# Reading a minibinder's interface with IF-3

The starting design is a 64-residue minibinder of three helices, modelled against the bacterial translation initiation factor IF-3. All structures and binding outcomes here are computed predictions, not measurements.

Target: MRRPFRAAPTPTKDGPRSNRDIRGVRDVQLIDDTGANRGVVSFFEALKIAEDAGLDLVEIAPNSEPPVCKILDYGRFRFLEQKKAAEARKKQRTIEIKEIKLRPGIDKHDYDVKMKAMLGFFEEGDKVKVTLRFRGREMAHQDLGVKVLERVKADLVEQAKVESDWQLEGRQMVMVLAPR

Starting design: MKEEKYKEIKRIFEEIFEDARKEGFSANEATVYAVLRVMKKGPEYEEEIVKIWIEMLDKYRKAQ

Here is the predicted structure of the unmutated complex.
């Protein structure tokens, strides 16, 4: 129910303790809003100084004796931290492999729909696994499947590169395209 | 060995400091952002991090 010690100094609440969340602390080494070292003062004096300035008292070094605290506008630093975290998450987005299924006899309308979908996936940075499955007597006309896949490669030459060229795998041809 | 780790932490601190400066933070504010970010990544090095932070604060107070 409660946390009696700071046995691990790792923050678990998205950051350091601040203001009245700082508990079990009698004295602090205070760095004021200008960056000047005020030396060791009581916690309540430090808190009053921060409140009178309309700022926050933030516990920077909780395991120091006494803990080191700084007076600052914590909202500004949280904003920057959130912005940088969002940028990092965007760069670390997992690349997905989307599957697009085609038929050897695909008509123009369905082809255009599939093409638009593939372009959208490439714009998002995803790879596309193009699968062309033969059913029944279609196996006798593998040349139609090859023609469709070669058309896909030609139509996408500027937007994608062939990562894995088509291969027959049982009753289907499989090709993997990656965005440029 | 201790000096190598200190240098590594300081380099990381300075990178984060410069990022904050690009966002319009003063040198004083940028050192606080840097200390908080480095503390989150490696709190076991609190003593070294605080030392670097105080050195940077003193450096920029004298410059301005």
């Amino acid at each position: 129910m409660r946390r009696p010690f700071r046995a691990a100094p790792t923050p678990t609440k998205d950051g350091p303790r601040s203001n009245r969340d700082i508990r079990g602390v009698r004295d602090v080494q205070l760095i004021d809003d200008t960056g000047a070292n005020r030396g060791v003062v009581s916690f309540f004096e430090a808190l009053k100084i921060a409140e009178d300035a309309g700022l926050d008292l933030v516990e920077i070094a909780p395991n120091s004796e006494p803990p080191v605290c700084k007076i600052l506008d914590y909202g500004r630093f949280r904003f920057l931290e959130q912005k940088k975290a969002a940028e990092a998450r965007k760069k670390q987005r997992t690349i997905e492999i989307k599957e697009i299924k085609l038929r050897p006899g695909i008509d123009k309308h369905d082809y255009d729909v599939k093409m638009k979908a593939m372009l959208g996936f490439f714009e998002e940075g995803d790879k596309v696994k193009v699968t062309l499955r033969f059913r029944g007597r279609e196996m006798a006309h593998q040349d139609l499947g090859v023609k469709v896949l070669e058309r896909v490669k030609a139509d996408l030459v500027e937007q994608a590169k062939v990562e894995s060229d088509w291969q027959l795998e049982g009753r289907q041809m499989v090709m993997v395209l990656a965005p440029r | 060995m201790k000096e190598e780790k200190y240098k590594e932490i300081k380099r990381i601190f300075e990178e984060i400091f410069e990022d904050a400066r690009k966002e319009g933070f003063s040198a004083n504010e940028a050192t606080v952002y840097a200390v908080l970010r480095v503390m989150k990544k490696g709190p076991e090095y609190e003593e070294e991090i605080v030392k670097i932070w105080i050195e940077m604060l003193d450096k920029y107070r004298k410059a301005q």

The binder's first helix, the following loop and the start of its second helix lie against a target helix carrying Arg76, Phe77, Leu80 and Lys84. Its second and third helices cover target strand residues Ile31, Ile60, Val68 and Lys70, and the third also reaches the target loop at Asn63 and Ser64.

Each design edits the template, meaning the best binder so far, which is initially the starting design.

## 1. Glu23Leu/Phe25Tyr

Binder Glu23, in the first helix, touches target Leu80 and forms salt bridges with Lys83 and Lys84. The loop residue Phe25 rests on target Arg76, Phe77 and Leu80. Does predicted binding go down after Glu23Leu/Phe25Tyr?

No, it stays about level, and the template is kept. Leu23 leans on target Lys84, while Tyr25 hydrogen-bonds to the backbone of target Phe77 and Glu81. These gains may offset the lost salt bridges.

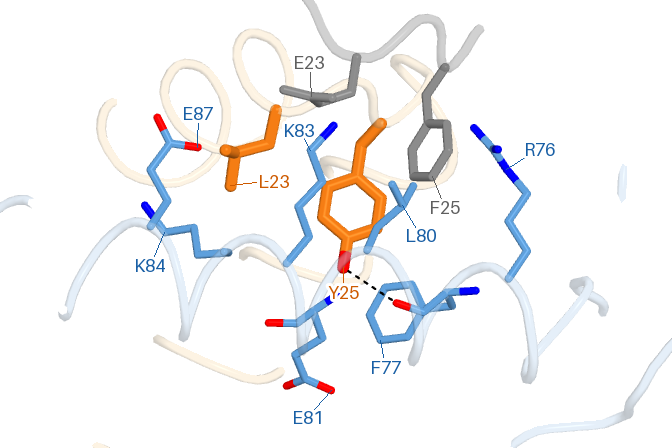
Glu23Leu/Phe25Tyr near target Phe77, Leu80, Glu81 and Lys84, with old side chains gray, new ones orange and target residues blue. Here and below, any dashes link polar atoms that lie close in one sampled model; the description keeps to bonds found in a majority of the models.

## 2. Glu46Ala

Glu46, in the binder's third helix, touches target Ala61 and hydrogen-bonds to the backbone and side chains of Asn63 and Ser64. Is the Glu46Ala design predicted to outperform the template?

No, it underperforms badly, with no reliable bound position. Alanine's methyl group cannot make those hydrogen bonds, suggesting that they anchor the binder.

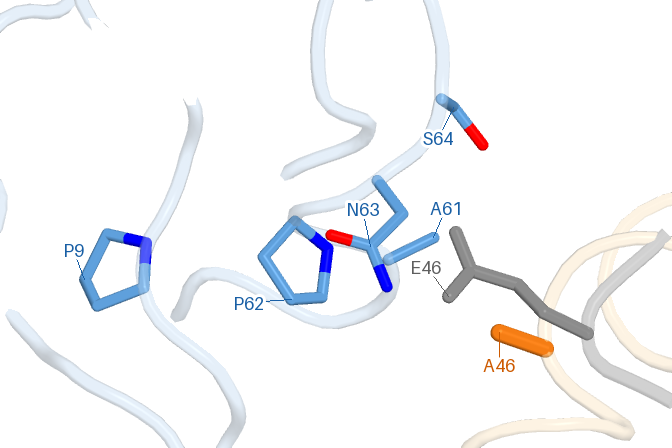
Glu46Ala beside target Ala61, Asn63 and Ser64.

## 3. Asn28Ile/Lys40Asp

In the binder's second helix, Asn28 hydrogen-bonds to the backbone of target Asp33, while Lys40 has no lasting target contact. Is predicted binding preserved, improved or reduced following Asn28Ile/Lys40Asp?

It is greatly reduced, and the binder's placement becomes uncertain. Isoleucine's side chain cannot hydrogen-bond, but the charge reversal at 40 could also be responsible.

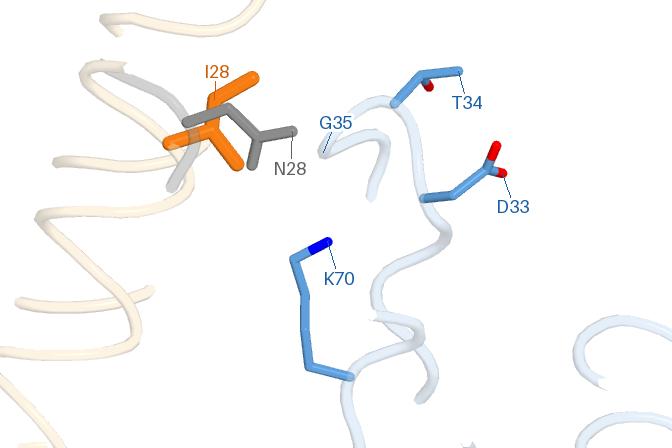
Asn28Ile beside target Asp33, Gly35 and Lys70.

## 4. Glu23Lys/Asn28Tyr

Binder Glu23 pairs with target Lys83 and Lys84, and binder Asn28 bonds to the backbone of target Asp33. Which is expected to bind more tightly, Glu23Lys/Asn28Tyr or the template?

The template, by a wide margin. The edited design finds no convincing fit. Lys23 may repel the target's lysines, or Tyr28 may be too bulky; the two effects cannot be separated.

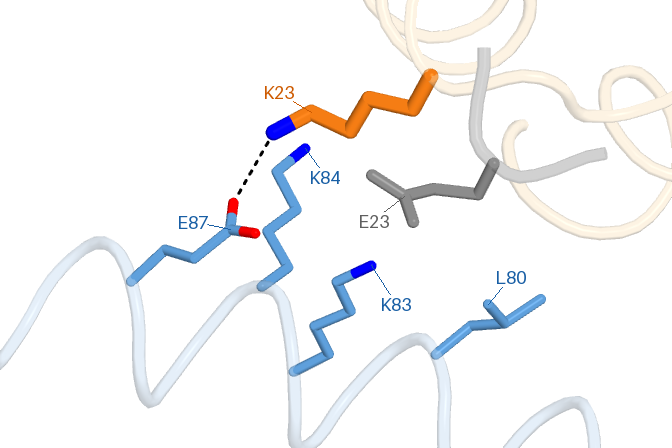
Glu23Lys near target Lys83, Lys84 and Glu87.

## 5. Glu46Tyr

Binder Glu46 bonds to the target loop at Asn63 and Ser64. Does predicted binding fall after Glu46Tyr?

Yes, steeply, and no dependable complex emerges. Tyrosine can hydrogen-bond, but its rigid ring probably holds the hydroxyl in the wrong place for this loop.

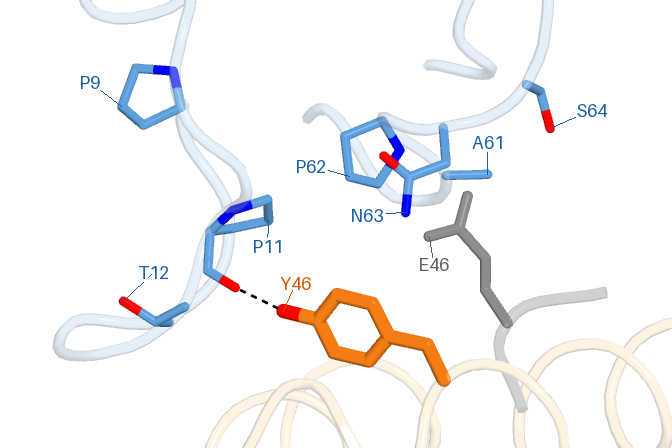
Glu46Tyr beside target Ala61, Pro62, Asn63 and Ser64.

## 6. Glu46Gln/Glu47Pro

Binder Glu46 engages target Ala61, Asn63 and Ser64, whereas its neighbour Glu47 has no regular target partner. Does Glu46Gln/Glu47Pro outperform the template in predicted binding?

No, they perform alike, so the template stays. Gln46 still touches target Ala61 and Asn63 and hydrogen-bonds to Ser64, while Pro47 makes no consistent contact. Glutamine shares glutamate's length and polarity, which seem to matter more here than charge.

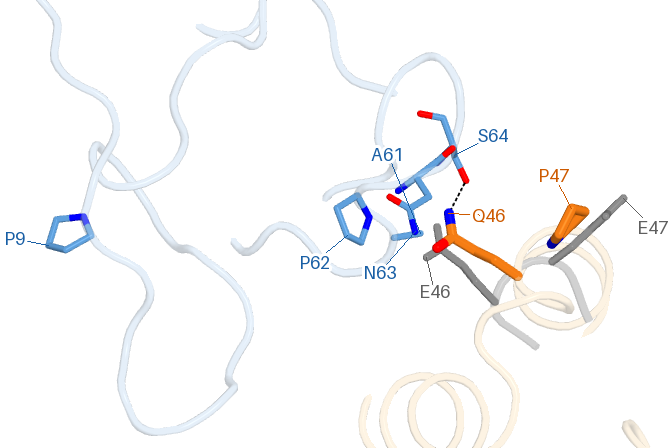
Glu46Gln/Glu47Pro with target Ala61, Asn63 and Ser64.

## 7. Glu46Trp

The template's Glu46 offers a carboxylate to target Asn63 and Ser64. Does Glu46Trp preserve, improve or reduce predicted binding?

It reduces it sharply, leaving the binding arrangement unresolved. The broad indole ring likely cannot reproduce the bonds of a slim, flexible polar side chain.

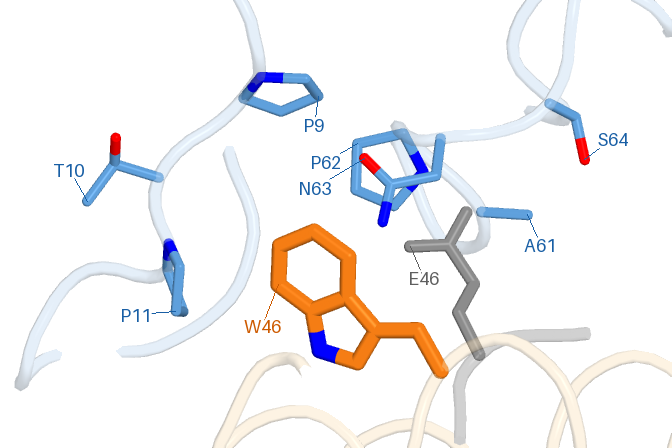
Glu46Trp beside target Pro62, Asn63 and Ser64.

## 8. Phe25Met

The ring of binder Phe25 lies against target Arg76, Phe77 and Leu80. Between Phe25Met and the template, which has the tighter predicted binding?

The Phe25Met design, which becomes the template. Met25 touches only target Leu80, but binder Asn28 now meets and hydrogen-bonds to target Lys70. A flexible hydrophobic chain may let the binder settle differently, outweighing the loss of binder Glu23's salt bridge to target Lys84.

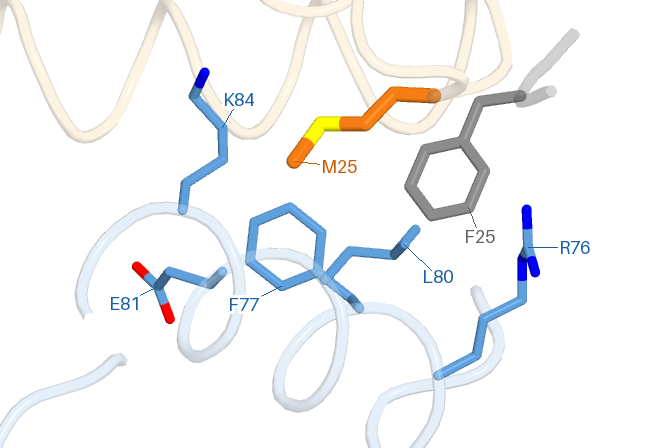
Phe25Met near target Arg76, Phe77 and Leu80.

## 9. Asn28Asp

Binder Asn28 now lies against target Lys70 and hydrogen-bonds to it. Does Asn28Asp lower predicted binding?

No, it holds roughly steady, and the edit is not carried forward. Asp28 forms a salt bridge with target Lys70, and binder Val32 gains contact with target Leu72. Either short polar side chain apparently suits the lysine.

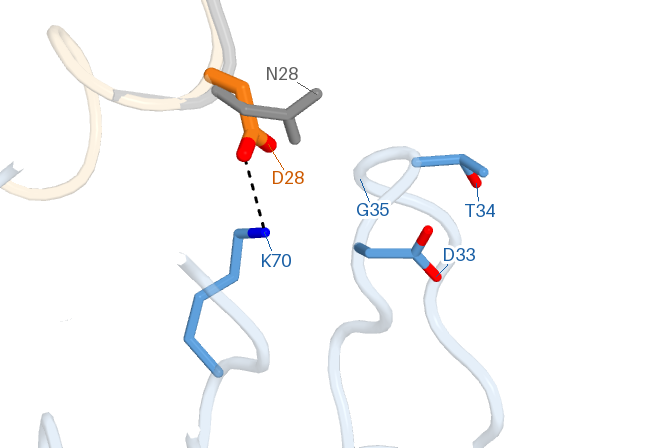
Asn28Asp beside target Asp33, Gly35 and Lys70.

## 10. Val50Ala

Val50, in the binder's third helix, only grazes target Ala61, Ser64 and Val68. Is Val50Ala expected to outperform the template?

No, it falls far short, with no trustworthy placement. Such light contacts hardly explain the drop. Valine may fill space that supports the binder's fold or the neighbouring interface.

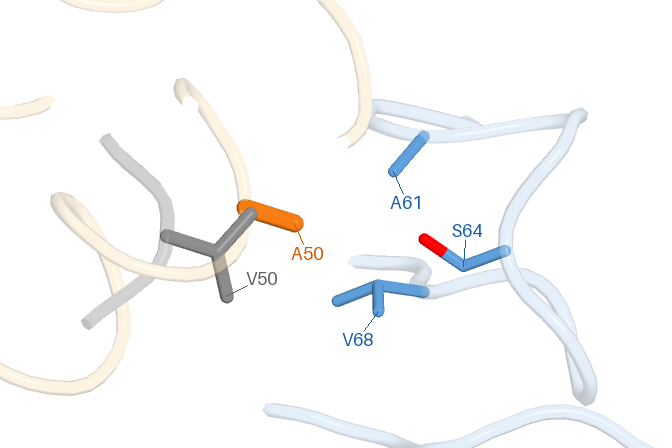
Val50Ala near target Ala61, Ser64 and Val68.

## 11. Met25Val/Ile54Asn

Binder Met25 rests on target Leu80, and Ile54, in the third helix, brushes target Gln29, Ile31 and Asn37. Is predicted binding preserved, improved or reduced with Met25Val/Ile54Asn?

It is much reduced, and the model cannot place the binder with confidence. Valine may be too short to reach target Leu80, or asparagine too polar beside target Ile31.

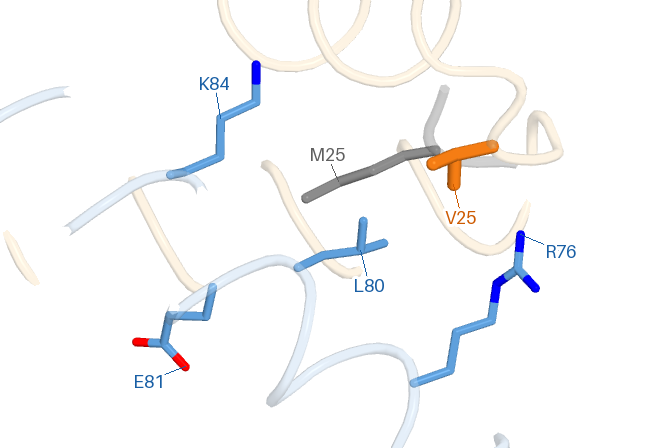
Met25Val near target Arg76, Leu80 and Lys84.

## 12. Glu29His/Val50Thr

Glu29, in the binder's second helix, forms a salt bridge with target Arg76, while binder Val50 skims target Ala61, Ser64 and Val68. Which should bind more tightly in the model, Glu29His/Val50Thr or the template?

The template, by far. His29 touches target Phe77 but makes no salt bridge, Thr50 meets target Ala61, and binder Glu46 loses a hydrogen bond to target Ser64. The missing charge pair and the added polarity at 50 are both plausible causes.

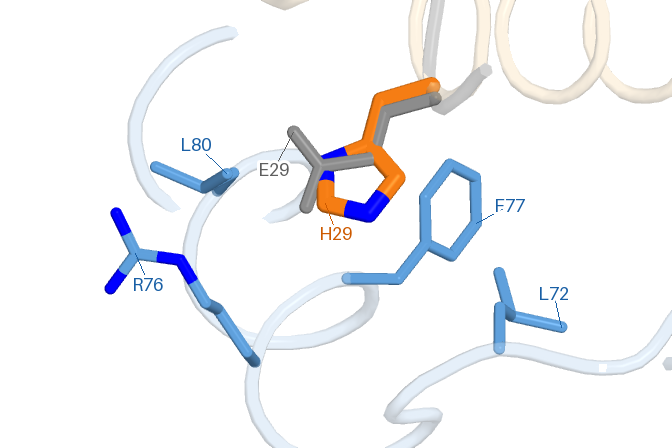
Glu29His near target Arg76 and Phe77.

## 13. Thr31Ala/Trp53Phe

Thr31, in the binder's second helix, has no persistent target contact. Trp53, in the third, covers target Ile31, Ile60, Val68 and Lys70. Does predicted binding go down after Thr31Ala/Trp53Phe?

No, it goes up, and this design becomes the template. Phe53 keeps target Ile60 and Lys70, while Ala31 remains out of contact. Binder Val32, Met39 and Ile54 now pack against target Leu72, Ala61 and Ile31, respectively. The smaller ring may let the helices sit closer, and alanine may stabilize its helix, but neither edit is tested alone.

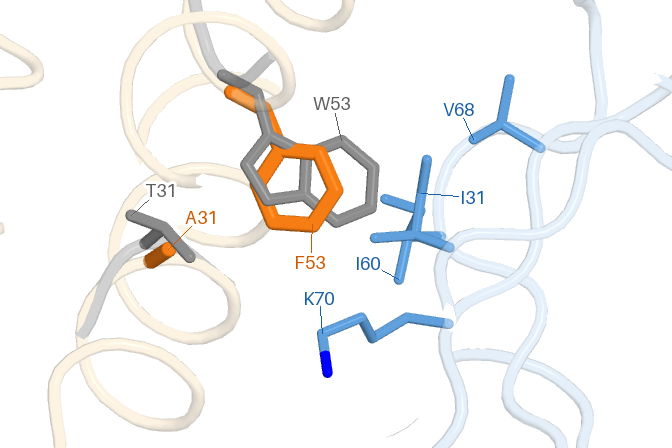
Thr31Ala/Trp53Phe with target Ile31, Ile60, Val68 and Lys70.

## 14. Ser26Thr

Ser26, in the binder's loop, has no sustained contact with the target. Does the model rank Ser26Thr above the template?

No, the two perform alike, and serine stays. Thr26 is also clear of the target, so its extra methyl group probably changes little.

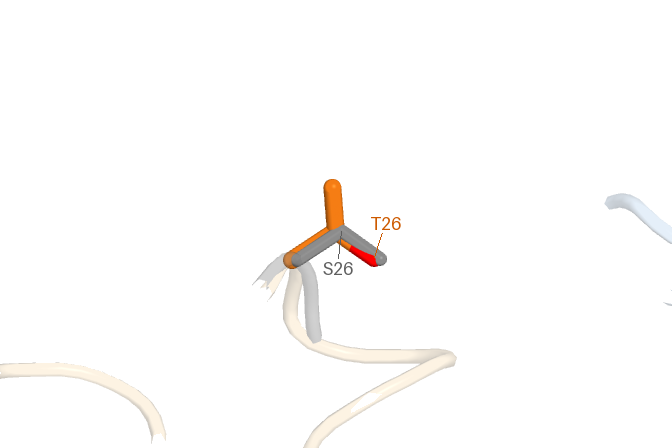
Ser26Thr, with no target residue close enough to be drawn.

## 15. Asn28Ala/Leu57Tyr

In this template, binder Asn28 hydrogen-bonds to target Lys70 and the Gly35 backbone. Leu57, in the third helix, lies against the same residues. Does Asn28Ala/Leu57Tyr preserve, improve or reduce predicted binding?

It reduces it greatly. Ala28 scarcely reaches target Lys70. Tyr57 adds contact with target Ile31, which binder Ile54 loses. The missing hydrogen bonds, crowding by tyrosine, or both may account for the decline.

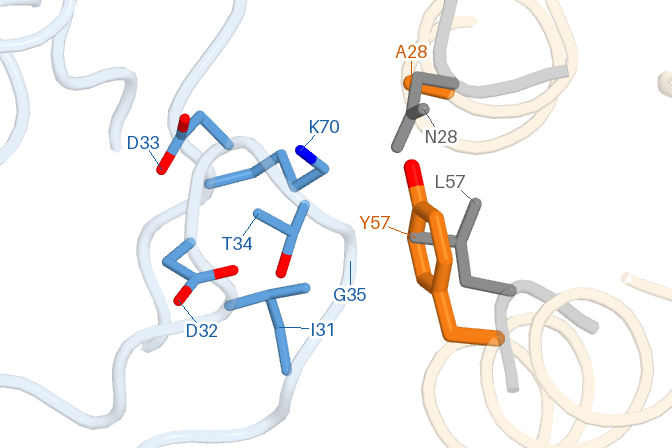
Asn28Ala/Leu57Tyr near target Ile31, Gly35 and Lys70.

## 16. Asn28Gln/Ile54Phe

Binder Asn28 bonds to target Gly35 and Lys70, and binder Ile54 sits against target Ile31. Which is predicted to bind more tightly, Asn28Gln/Ile54Phe or the template?

The template, by a large margin. Gln28 keeps those bonds and adds others to the backbone of target Asp33 and Thr34, and Phe54 spreads over target Gln29, Ile31 and Val68. However, binder Val32 loses target Lys70 and Leu72, and binder Val35 loses target Ile60. One or both larger side chains may prop the second helix away.

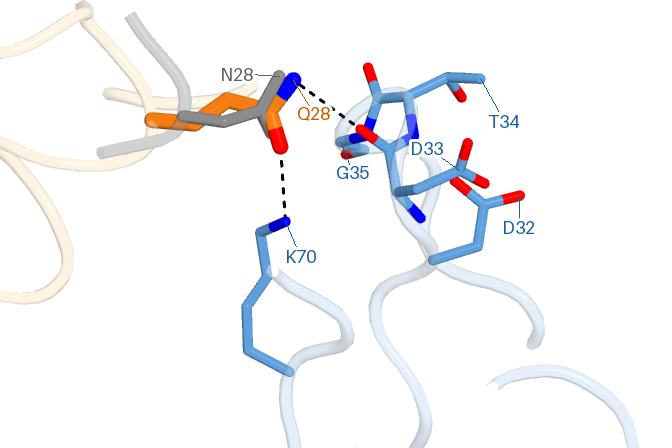
Asn28Gln beside target Asp33, Thr34, Gly35 and Lys70.

## 17. Glu23Asp

Binder Glu23 now sits near the similarly charged target Glu87. Does predicted binding drop after Glu23Asp?

No, it stays about level, and the template is retained. Asp23 forms a salt bridge with target Lys84 but remains near Glu87, so lingering repulsion may limit any gain.

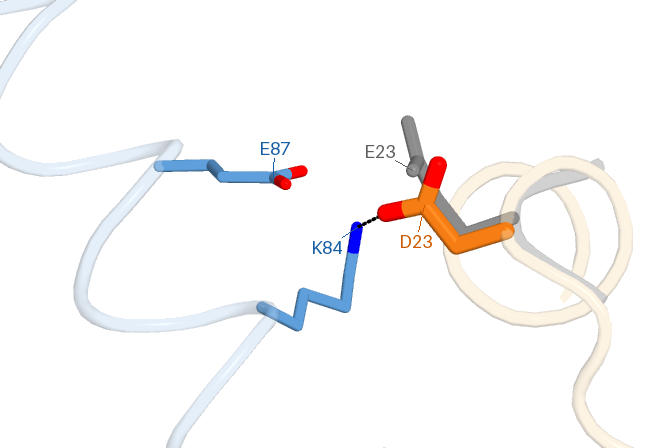
Glu23Asp near target Lys84 and Glu87.

## What the predictions favor

The best design overall is design 13, carrying Phe25Met/Thr31Ala/Trp53Phe. Its modelled interface is confident, and its predicted binding is far better than the starting design's.

Final design: MKEEKYKEIKRIFEEIFEDARKEGMSANEAAVYAVLRVMKKGPEYEEEIVKIFIEMLDKYRKAQ

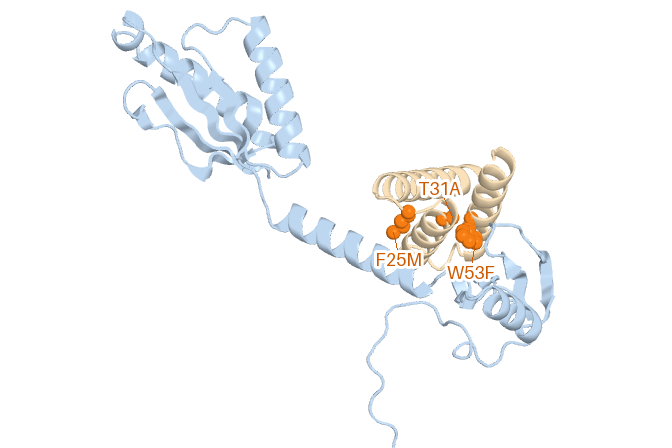
The final complex, with the target pale blue, the binder pale orange and the side chains that differ from the start as orange spheres.

The predictions favor a hydrophobic centre of moderately sized side chains. Binder Val32, Val35, Leu36 and Phe53 cover target Ile60, Lys70, Leu72 and Phe77, with binder Val50 and Ile54 against target Val68 and Ile31. At binder position 25, methionine is preferred to phenylalanine beside target Leu80.

Around that centre, they favor well-fitted polar groups: glutamate or glutamine at binder position 46 for the target's Asn63 and Ser64 loop, and asparagine or aspartate at 28 for target Lys70. The best design also pairs binder Glu29 with target Arg76 and binder Asp19 with target Lys84. Binder positions 23, 26 and 47 tolerate some change.

The clearest things to avoid are alanine or large aromatics at 46 and alanine at 50. On the weaker evidence of paired edits, the predictions also disfavor other residues tried at 28, losing the acid at 29, polar residues at 50 or 54, and added bulk at 54 or 57.